Target, an Lrp/AsnC family transcriptional regulator from Candidatus Parvarchaeota: MAKIKTVDIEILRQLKDNLDITAVAKKLGLRGSTMYYHFKKLKEKGFIKGYRTSFKAEQIDGEYMFILLSLTSLNKKNSEELLTLLKGYSDIVLDVFSISGGWDYLISVAGQKEKITDFITNGLHALKNVKRTYSILVIRENEL

Starting antibody Fv: VH: QVQLQQSRAELARPGASVKMSCKASGYTSTNFAIQWVKQRPGQALEWIGYIFVGSDYSKNNQKFKDKATLTADKSSSTAYMQLSSLTSDDSAVYYCARRPSLKVYWGQGTTLTVSS VL: DIVLTQSPAILSVTPGDSVSLSCRASQSVEIFLHWYQQRSHESPRLLITYAYIPASGIPSRFSGNGSGTDFTLNINSVETEDFGMYFCQQGLDIPYTFGGGTKLEIK

Predicted complex (target, then binder):
Amino acid sequence: MAKIKTVDIEILRQLKDNLDITAVAKKLGLRGSTMYYHFKKLKEKGFIKGYRTSFKAEQIDGEYMFILLSLTSLNKKNSEELLTLLKGYSDIVLDVFSISGGWDYLISVAGQKEKITDFITNGLHALKNVKRTYSILVIRENEL
Amino acid sequence: QVQLQQSRAELARPGASVKMSCKASGYTSTNFAIQWVKQRPGQALEWIGYIFVGSDYSKNNQKFKDKATLTADKSSSTAYMQLSSLTSDDSAVYYCARRPSLKVYWGQGTTLTVSS
Amino acid sequence: DIVLTQSPAILSVTPGDSVSLSCRASQSVEIFLHWYQQRSHESPRLLITYAYIPASGIPSRFSGNGSGTDFTLNINSVETEDFGMYFCQQGLDIPYTFGGGTKLEIK
Repeated sequence: MAKIKTVDIEILRQLKDNLDITAVAKKLGLRGSTMYYHFKKLKEKGFIKGYRTSFKAEQIDGEYMFILLSLTSLNKKNSEELLTLLKGYSDIVLDVFSISGGWDYLISVAGQKEKITDFITNGLHALKNVKRTYSILVIRENEL
Repeated sequence: QVQLQQSRAELARPGASVKMSCKASGYTSTNFAIQWVKQRPGQALEWIGYIFVGSDYSKNNQKFKDKATLTADKSSSTAYMQLSSLTSDDSAVYYCARRPSLKVYWGQGTTLTVSS
Repeated sequence: DIVLTQSPAILSVTPGDSVSLSCRASQSVEIFLHWYQQRSHESPRLLITYAYIPASGIPSRFSGNGSGTDFTLNINSVETEDFGMYFCQQGLDIPYTFGGGTKLEIK
């Protein structure tokens, strides 16, 4: 398992709020070539999987929701069926996390309410292996 | 300011068809859902269906599948509903509505009167 | 189709009274329950969305609670402009059905 160095942690922290690699390099006291080398290495090692835009939930034209999901049984077949379904709703599905504590997955979605509820009722609940869902509306994203 | 402007009241004979419109203004989005609702005098609201103006994707209440046809024109941000084979039961006020996040914008309603 | 049953059908009250309006769904709609006000000859107006969240610009005397199948709209200290019809609507599964309404009228 690859380990992240201290400078790499600082790079990841700064990139959380600022995608300008040149500005981040300047802020950290790194030459641009050094910053690019570290950024490329983090990407090659799989520590940077991609980017996400952050948005204000209260100002979008649509909904931002988290959906808790439990399966009737957790196995490779049931998980693969779920992931295949999620790919078919890639226009609204942002994230899927495996979780503990009485639920199996946490799915984040953003889009028009009609698309989200279609995903719940005609997507998730159309699968035989979906036991229950619970929807959580994001009212506001609070910044720290 | 977001607004939904519906077409004028219609008077029609039994067996005819009418097409009413709902024009959206004040939006920045190019793909959004317009919902259609029927209300007969003194009665509850009935959901007819929705259409996404940007993609023409739609879903209808099965009760209205042979009565109402939903279409849209992306370039004018206008949704349309055609009611066919009119009867006196179709006499009602028809509303369009747009539901962004924690808000709902309603059109003013289009009154349809079907009489012989 | 999900049936929404509103009760009572008619509420007669004096301005200043506090009231509760009920909406019961035939099956769980989770949080996808919305409350509307409709005055005579007007378009509906959203009051409460997702069971308990006030719509923009709605006075604080309006509140909602509930989840699943049983929902309540509360009006604390009714004002004269509050008289009219109140409808609930479920938004989870098509058709997005409405309740039959509660008429709030002056005693």

The site spanned a target helix carrying Lys113, Glu114 and Thr117, strands bearing Met65 and Ser135, and a loop at Asp61. Antibody residues are marked heavy or light and numbered sequentially along each chain; all others belong to the target. Every structure and every effect on binding was predicted in silico, not measured.

Round 1 combined heavy P100N and S101F. The proline had grazed Asp61, and the serine had hydrogen-bonded to the Gly62 backbone. The variant greatly underperformed the starting reference in silico and could not be placed reliably. Either a looser CDR-H3 or a bulky ring replacing the hydroxyl might explain that.

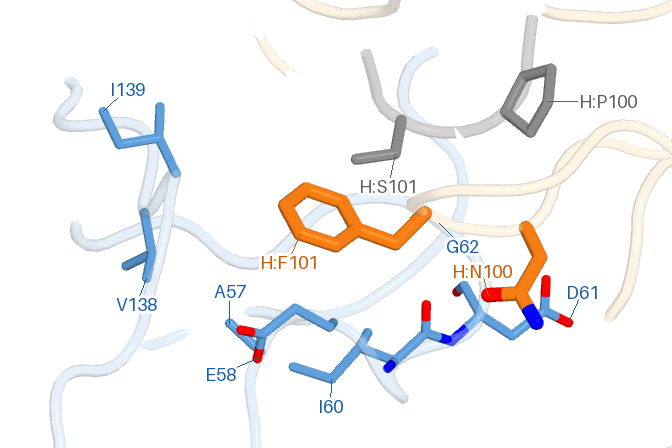
Heavy P100N and S101F, with old side chains in gray, new ones in orange and target residues, including Asp61 and Gly62, in blue. Throughout, dashed lines are the polar contacts of just the one model drawn; the text counts only contacts that most of the models share.

Round 2 paired heavy A33K with light Y96W, replacing an alanine against Glu114 and a tyrosine hydrogen-bonded to Thr117. This design underperformed. Heavy Lys33 made a salt bridge to Glu114 and a backbone hydrogen bond to Asp61, but sat near the like-charged Lys113. Light Trp96 lay against Glu114 without the Thr117 bond, while heavy Gln35 and Phe52 lost hold of Glu114. The costs apparently exceeded the gains.

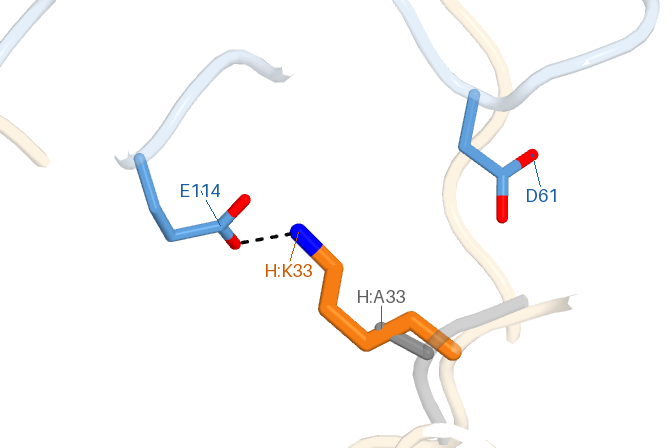
Heavy A33K beside target Asp61 and Glu114, with the old binder superposed on the new pose.

In round 3, light F32V and D93L changed a ring nestled among Met65, Lys113, Thr117, Ile120 and Ser135, and an aspartate resting on Thr121. The pair underperformed by a wide margin, leaving no trustworthy pose. Valine was probably too small to span helix and strand, although its effect was not isolated.

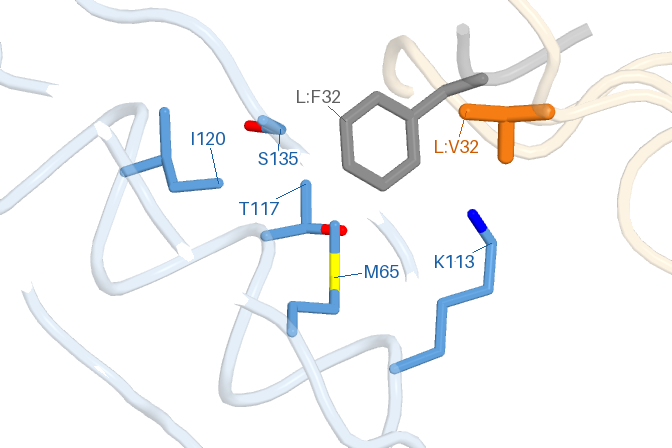
Light F32V among target Met65, Lys113, Thr117, Ile120 and Ser135.

Round 4 brought heavy N31D and light Y50L. The asparagine had only brushed Gln112, whereas the tyrosine had hydrogen-bonded to Glu63 and covered Met65 and Leu137. In silico, the variant underperformed severely. Its placement was uncertain, but leucine could supply neither the ring nor the hydroxyl, a plausible cause.

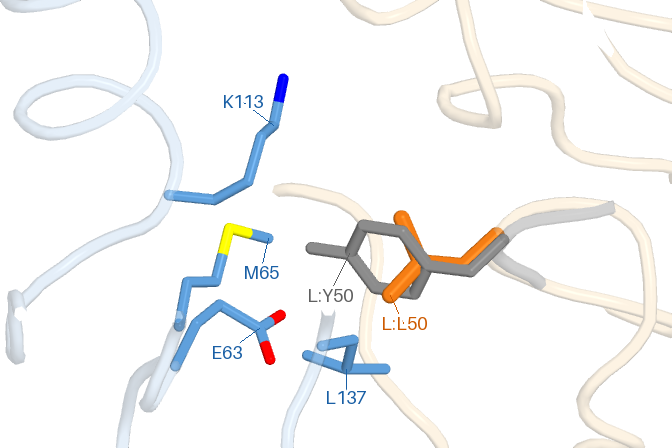
Light Y50L, overlaid on the earlier design's pose, with target Glu63, Met65, Lys113 and Leu137.

Heavy F32W and Y57H, in round 5, altered residues at the fringes of Gln112 and Asp118, respectively. The result was level with the reference and was not kept. Tryptophan remained marginal, histidine found no lasting partner, and heavy Phe52 slipped off Lys115, suggesting that these edge contacts mattered little.

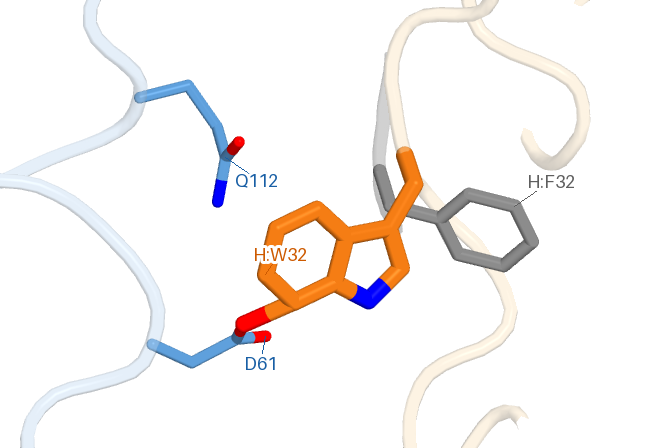
Heavy F32W near target Asp61 and Gln112.

Round 6 tried heavy F32R and F52N. The first ring had skimmed Gln112, while the second had lain across Gln112, Glu114 and Lys115. This combination strongly underperformed, with no dependable pose. Losing the second ring's packing may have hurt, as might adding positive charge near a lysine-bearing helix.

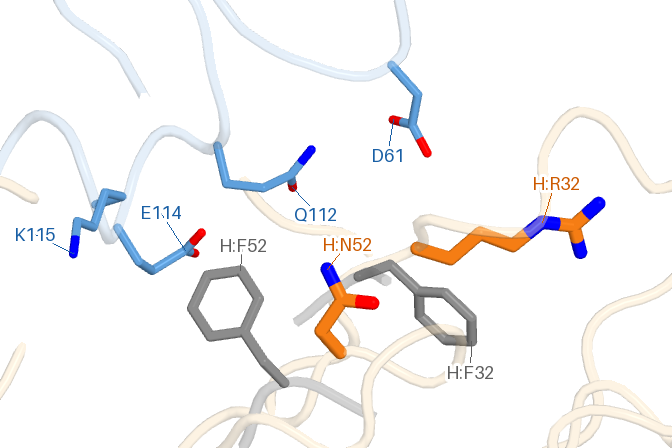
Heavy F32R and F52N with target Asp61, Gln112, Glu114 and Lys115.

Round 7 made heavy Y50Q and S101G, where tyrosine had leaned on Glu114 and serine had bonded to the Gly62 backbone. The design underperformed heavily and had no convincing docking position. Lost aromatic packing, a lost hydrogen bond and a more flexible loop were all possible reasons.

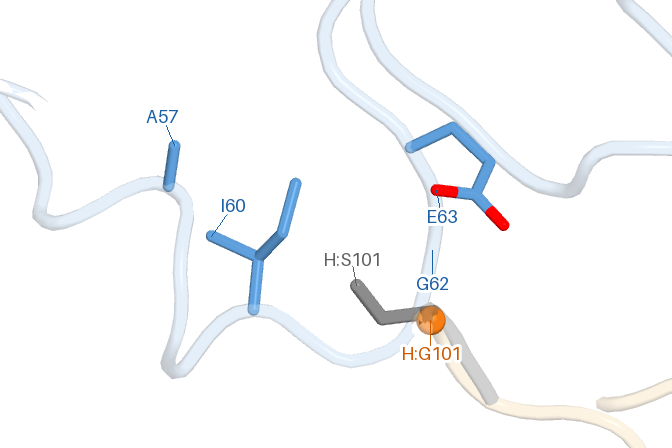
Heavy S101G, overlaid on the earlier design's pose, with target Ala57, Ile60, Gly62 and Glu63.

Round 8 joined heavy D56G to light G91D. The heavy aspartate had had no stable contact, and the light glycine had bonded to Lys113 through its backbone. This variant outperformed the reference in silico and replaced it. Light Asp91 kept that bond and added packing and a salt bridge with Lys113. Light Tyr96 switched its hydrogen bond from Thr117 to Lys113, light Leu92 reached Thr117, and heavy Phe52 left Lys115. Pairing the Lys113 charge seemed the likeliest benefit, though heavy Gly56, still out of contact, could have helped indirectly.

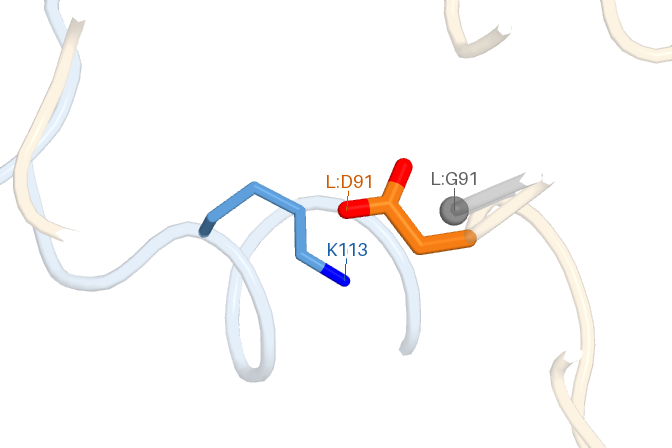
Light G91D and target Lys113.

Round 9 introduced light I31T and D93S at residues that rested on Ser135 and Thr121, respectively. It underperformed the new reference. Threonine met Tyr134 and bonded to the Ser135 backbone, but light Ser93 scarcely reached Thr121. Lys113 traded its packing and backbone bond with light Asp91 for bonds to heavy Pro100 and light Tyr50, and that tyrosine released Glu63. The rearrangement may have been a poor exchange.

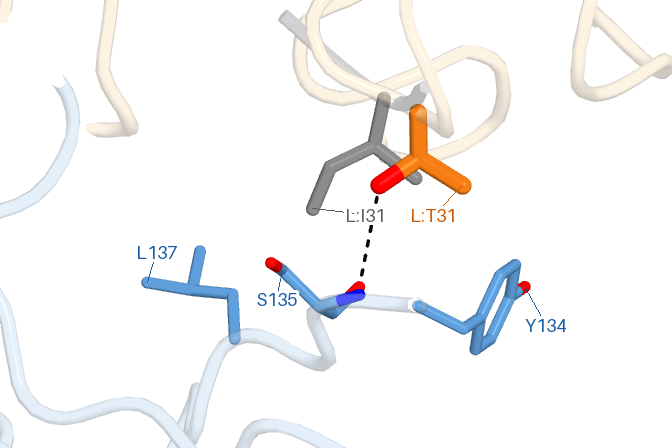
Light I31T alongside target Tyr134, Ser135 and Leu137.

In round 10, heavy P100L and light D93V replaced the proline grazing Asp61 and the aspartate on Thr121. Performance was essentially unchanged, so the reference stood. Leucine settled against Asp61 while valine drew back from Thr121; the effects may have cancelled, or both been small.

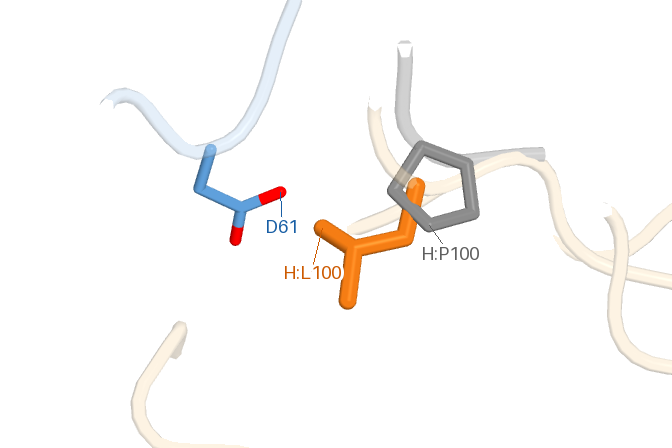
Heavy P100L next to target Asp61.

Light I31V and Y96L followed in round 11, affecting the isoleucine on Ser135 and the tyrosine bonded to Lys113. They underperformed by a large margin, and no reliable complex emerged. Removing a partner of Lys113 was the more obvious suspect, but trimming the isoleucine could not be excluded.

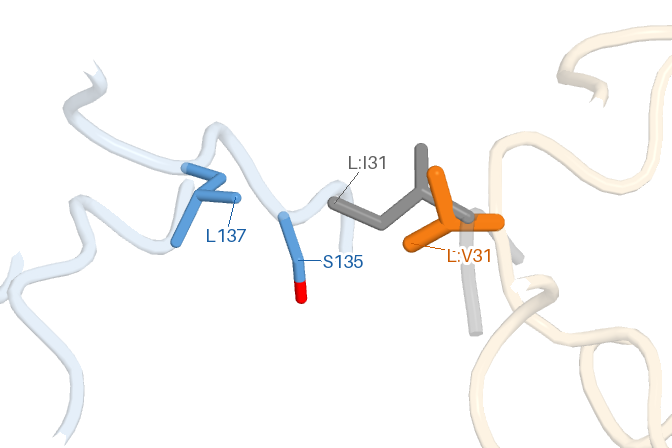
Light I31V with target Ser135 and Leu137.

Round 12 tested heavy A33S and light D93I, where alanine now only skirted Glu114 and aspartate touched Thr121. The variant roughly matched the reference and was set aside. Serine hydrogen-bonded to Glu114 as heavy Gln35 let go, apparently an even trade. Isoleucine hardly met Thr121, light Tyr50 left Met65, and contacts around Lys113 shifted.

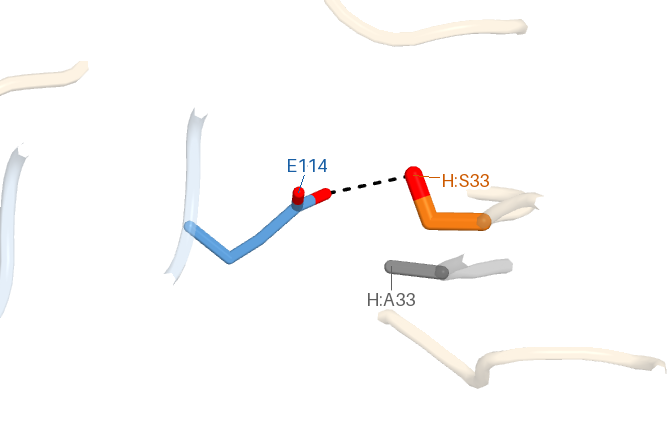
Heavy A33S and target Glu114.

Round 13 combined heavy S29H and A33K. In the reference, the serine hydrogen-bonded to Asp61 and the alanine lay just within reach of Glu114. The pair underperformed in silico. Histidine largely gave up Asp61, while lysine again formed a salt bridge to Glu114, which lost heavy Gln35 and Phe52. As in round 2, it also approached Lys113, suggesting repulsion and crowding, though it was never tested alone.

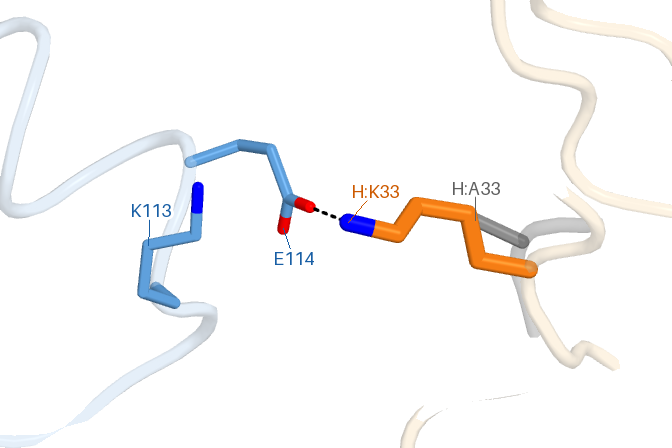
Heavy A33K with target Lys113 and Glu114, the old binder superposed on the new pose.

Round 14 put heavy Y57D together with heavy P100L. The tyrosine had lacked a persistent contact, and the proline had just brushed Asp61. This design outperformed the reference, and both mutations were carried forward. Leucine pressed against Asp61, as it had in the neutral round 10, while aspartate found no steady partner. The contacts therefore did not explain the gain.

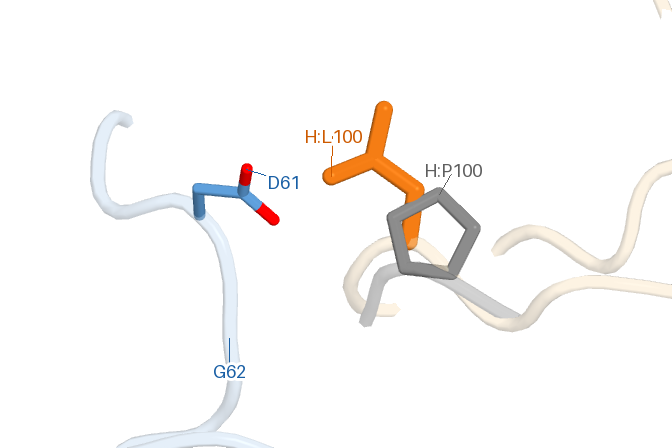
Heavy P100L beside target Asp61 and Gly62.

Round 15 added heavy S55D, at a serine with no regular target contact, and light D93K, at the aspartate on Thr121. The variant outperformed in silico and became the reference. Light Lys93 stayed against Thr121 and heavy Asp55 remained unengaged, but heavy Asp57 now formed a salt bridge with Lys115. A more acidic CDR-H2 may have suited that lysine, although neither mutation could be credited separately.

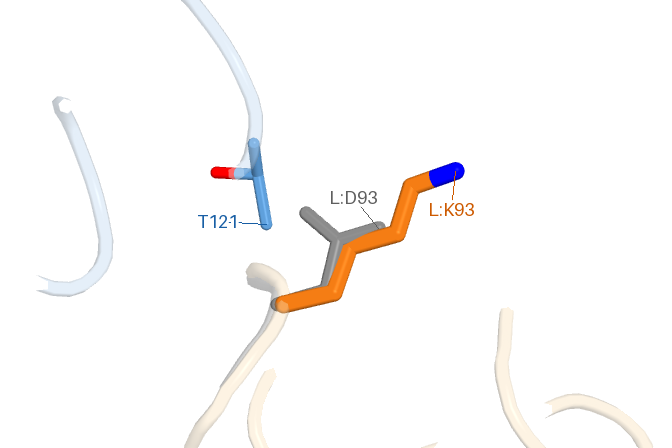
Light D93K with target Thr121.

That design was the best overall and far outperformed the start in silico, with a confidently modelled interface. It carried heavy S55D, D56G, Y57D and P100L, plus light G91D and D93K.

Final antibody Fv: VH: QVQLQQSRAELARPGASVKMSCKASGYTSTNFAIQWVKQRPGQALEWIGYIFVGDGDSKNNQKFKDKATLTADKSSSTAYMQLSSLTSDDSAVYYCARRLSLKVYWGQGTTLTVSS VL: DIVLTQSPAILSVTPGDSVSLSCRASQSVEIFLHWYQQRSHESPRLLITYAYIPASGIPSRFSGNGSGTDFTLNINSVETEDFGMYFCQQDLKIPYTFGGGTKLEIK

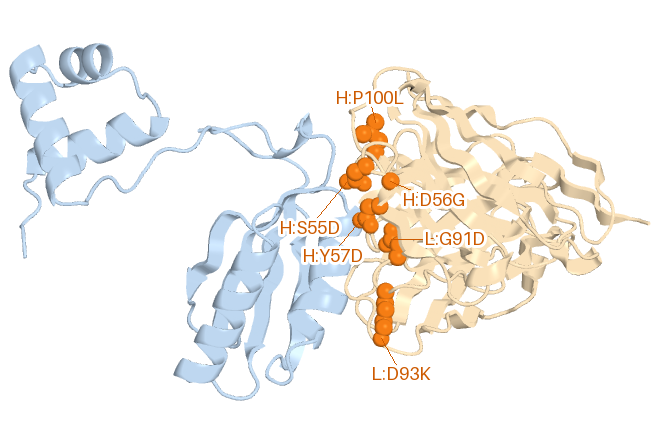
The whole final complex, with the target in pale blue, the binder in pale orange and side chains that differ from the start as orange spheres.

Overall, the predictions favored acidic partners for the target helix's lysines: light Asp91, supported by light Tyr96, for Lys113, and heavy Asp57 for Lys115. They also favored keeping aromatic rings, with light Phe32 and Tyr50 over the Met65 patch and heavy Tyr50 and Phe52 against Glu114. Around these, the best model held Asp61 with heavy Ser29 and Arg98, Thr133 and Ser135 with light Glu30, and the helix face with hydrophobic light Leu92.

For predicted binding, heavy position 33 was best kept small, as alanine or serine. The changes to avoid were lysine there, non-aromatic replacements for the interface rings, and loss of heavy Ser101. Because every mutation came with a partner, these preferences for single positions remained inferences.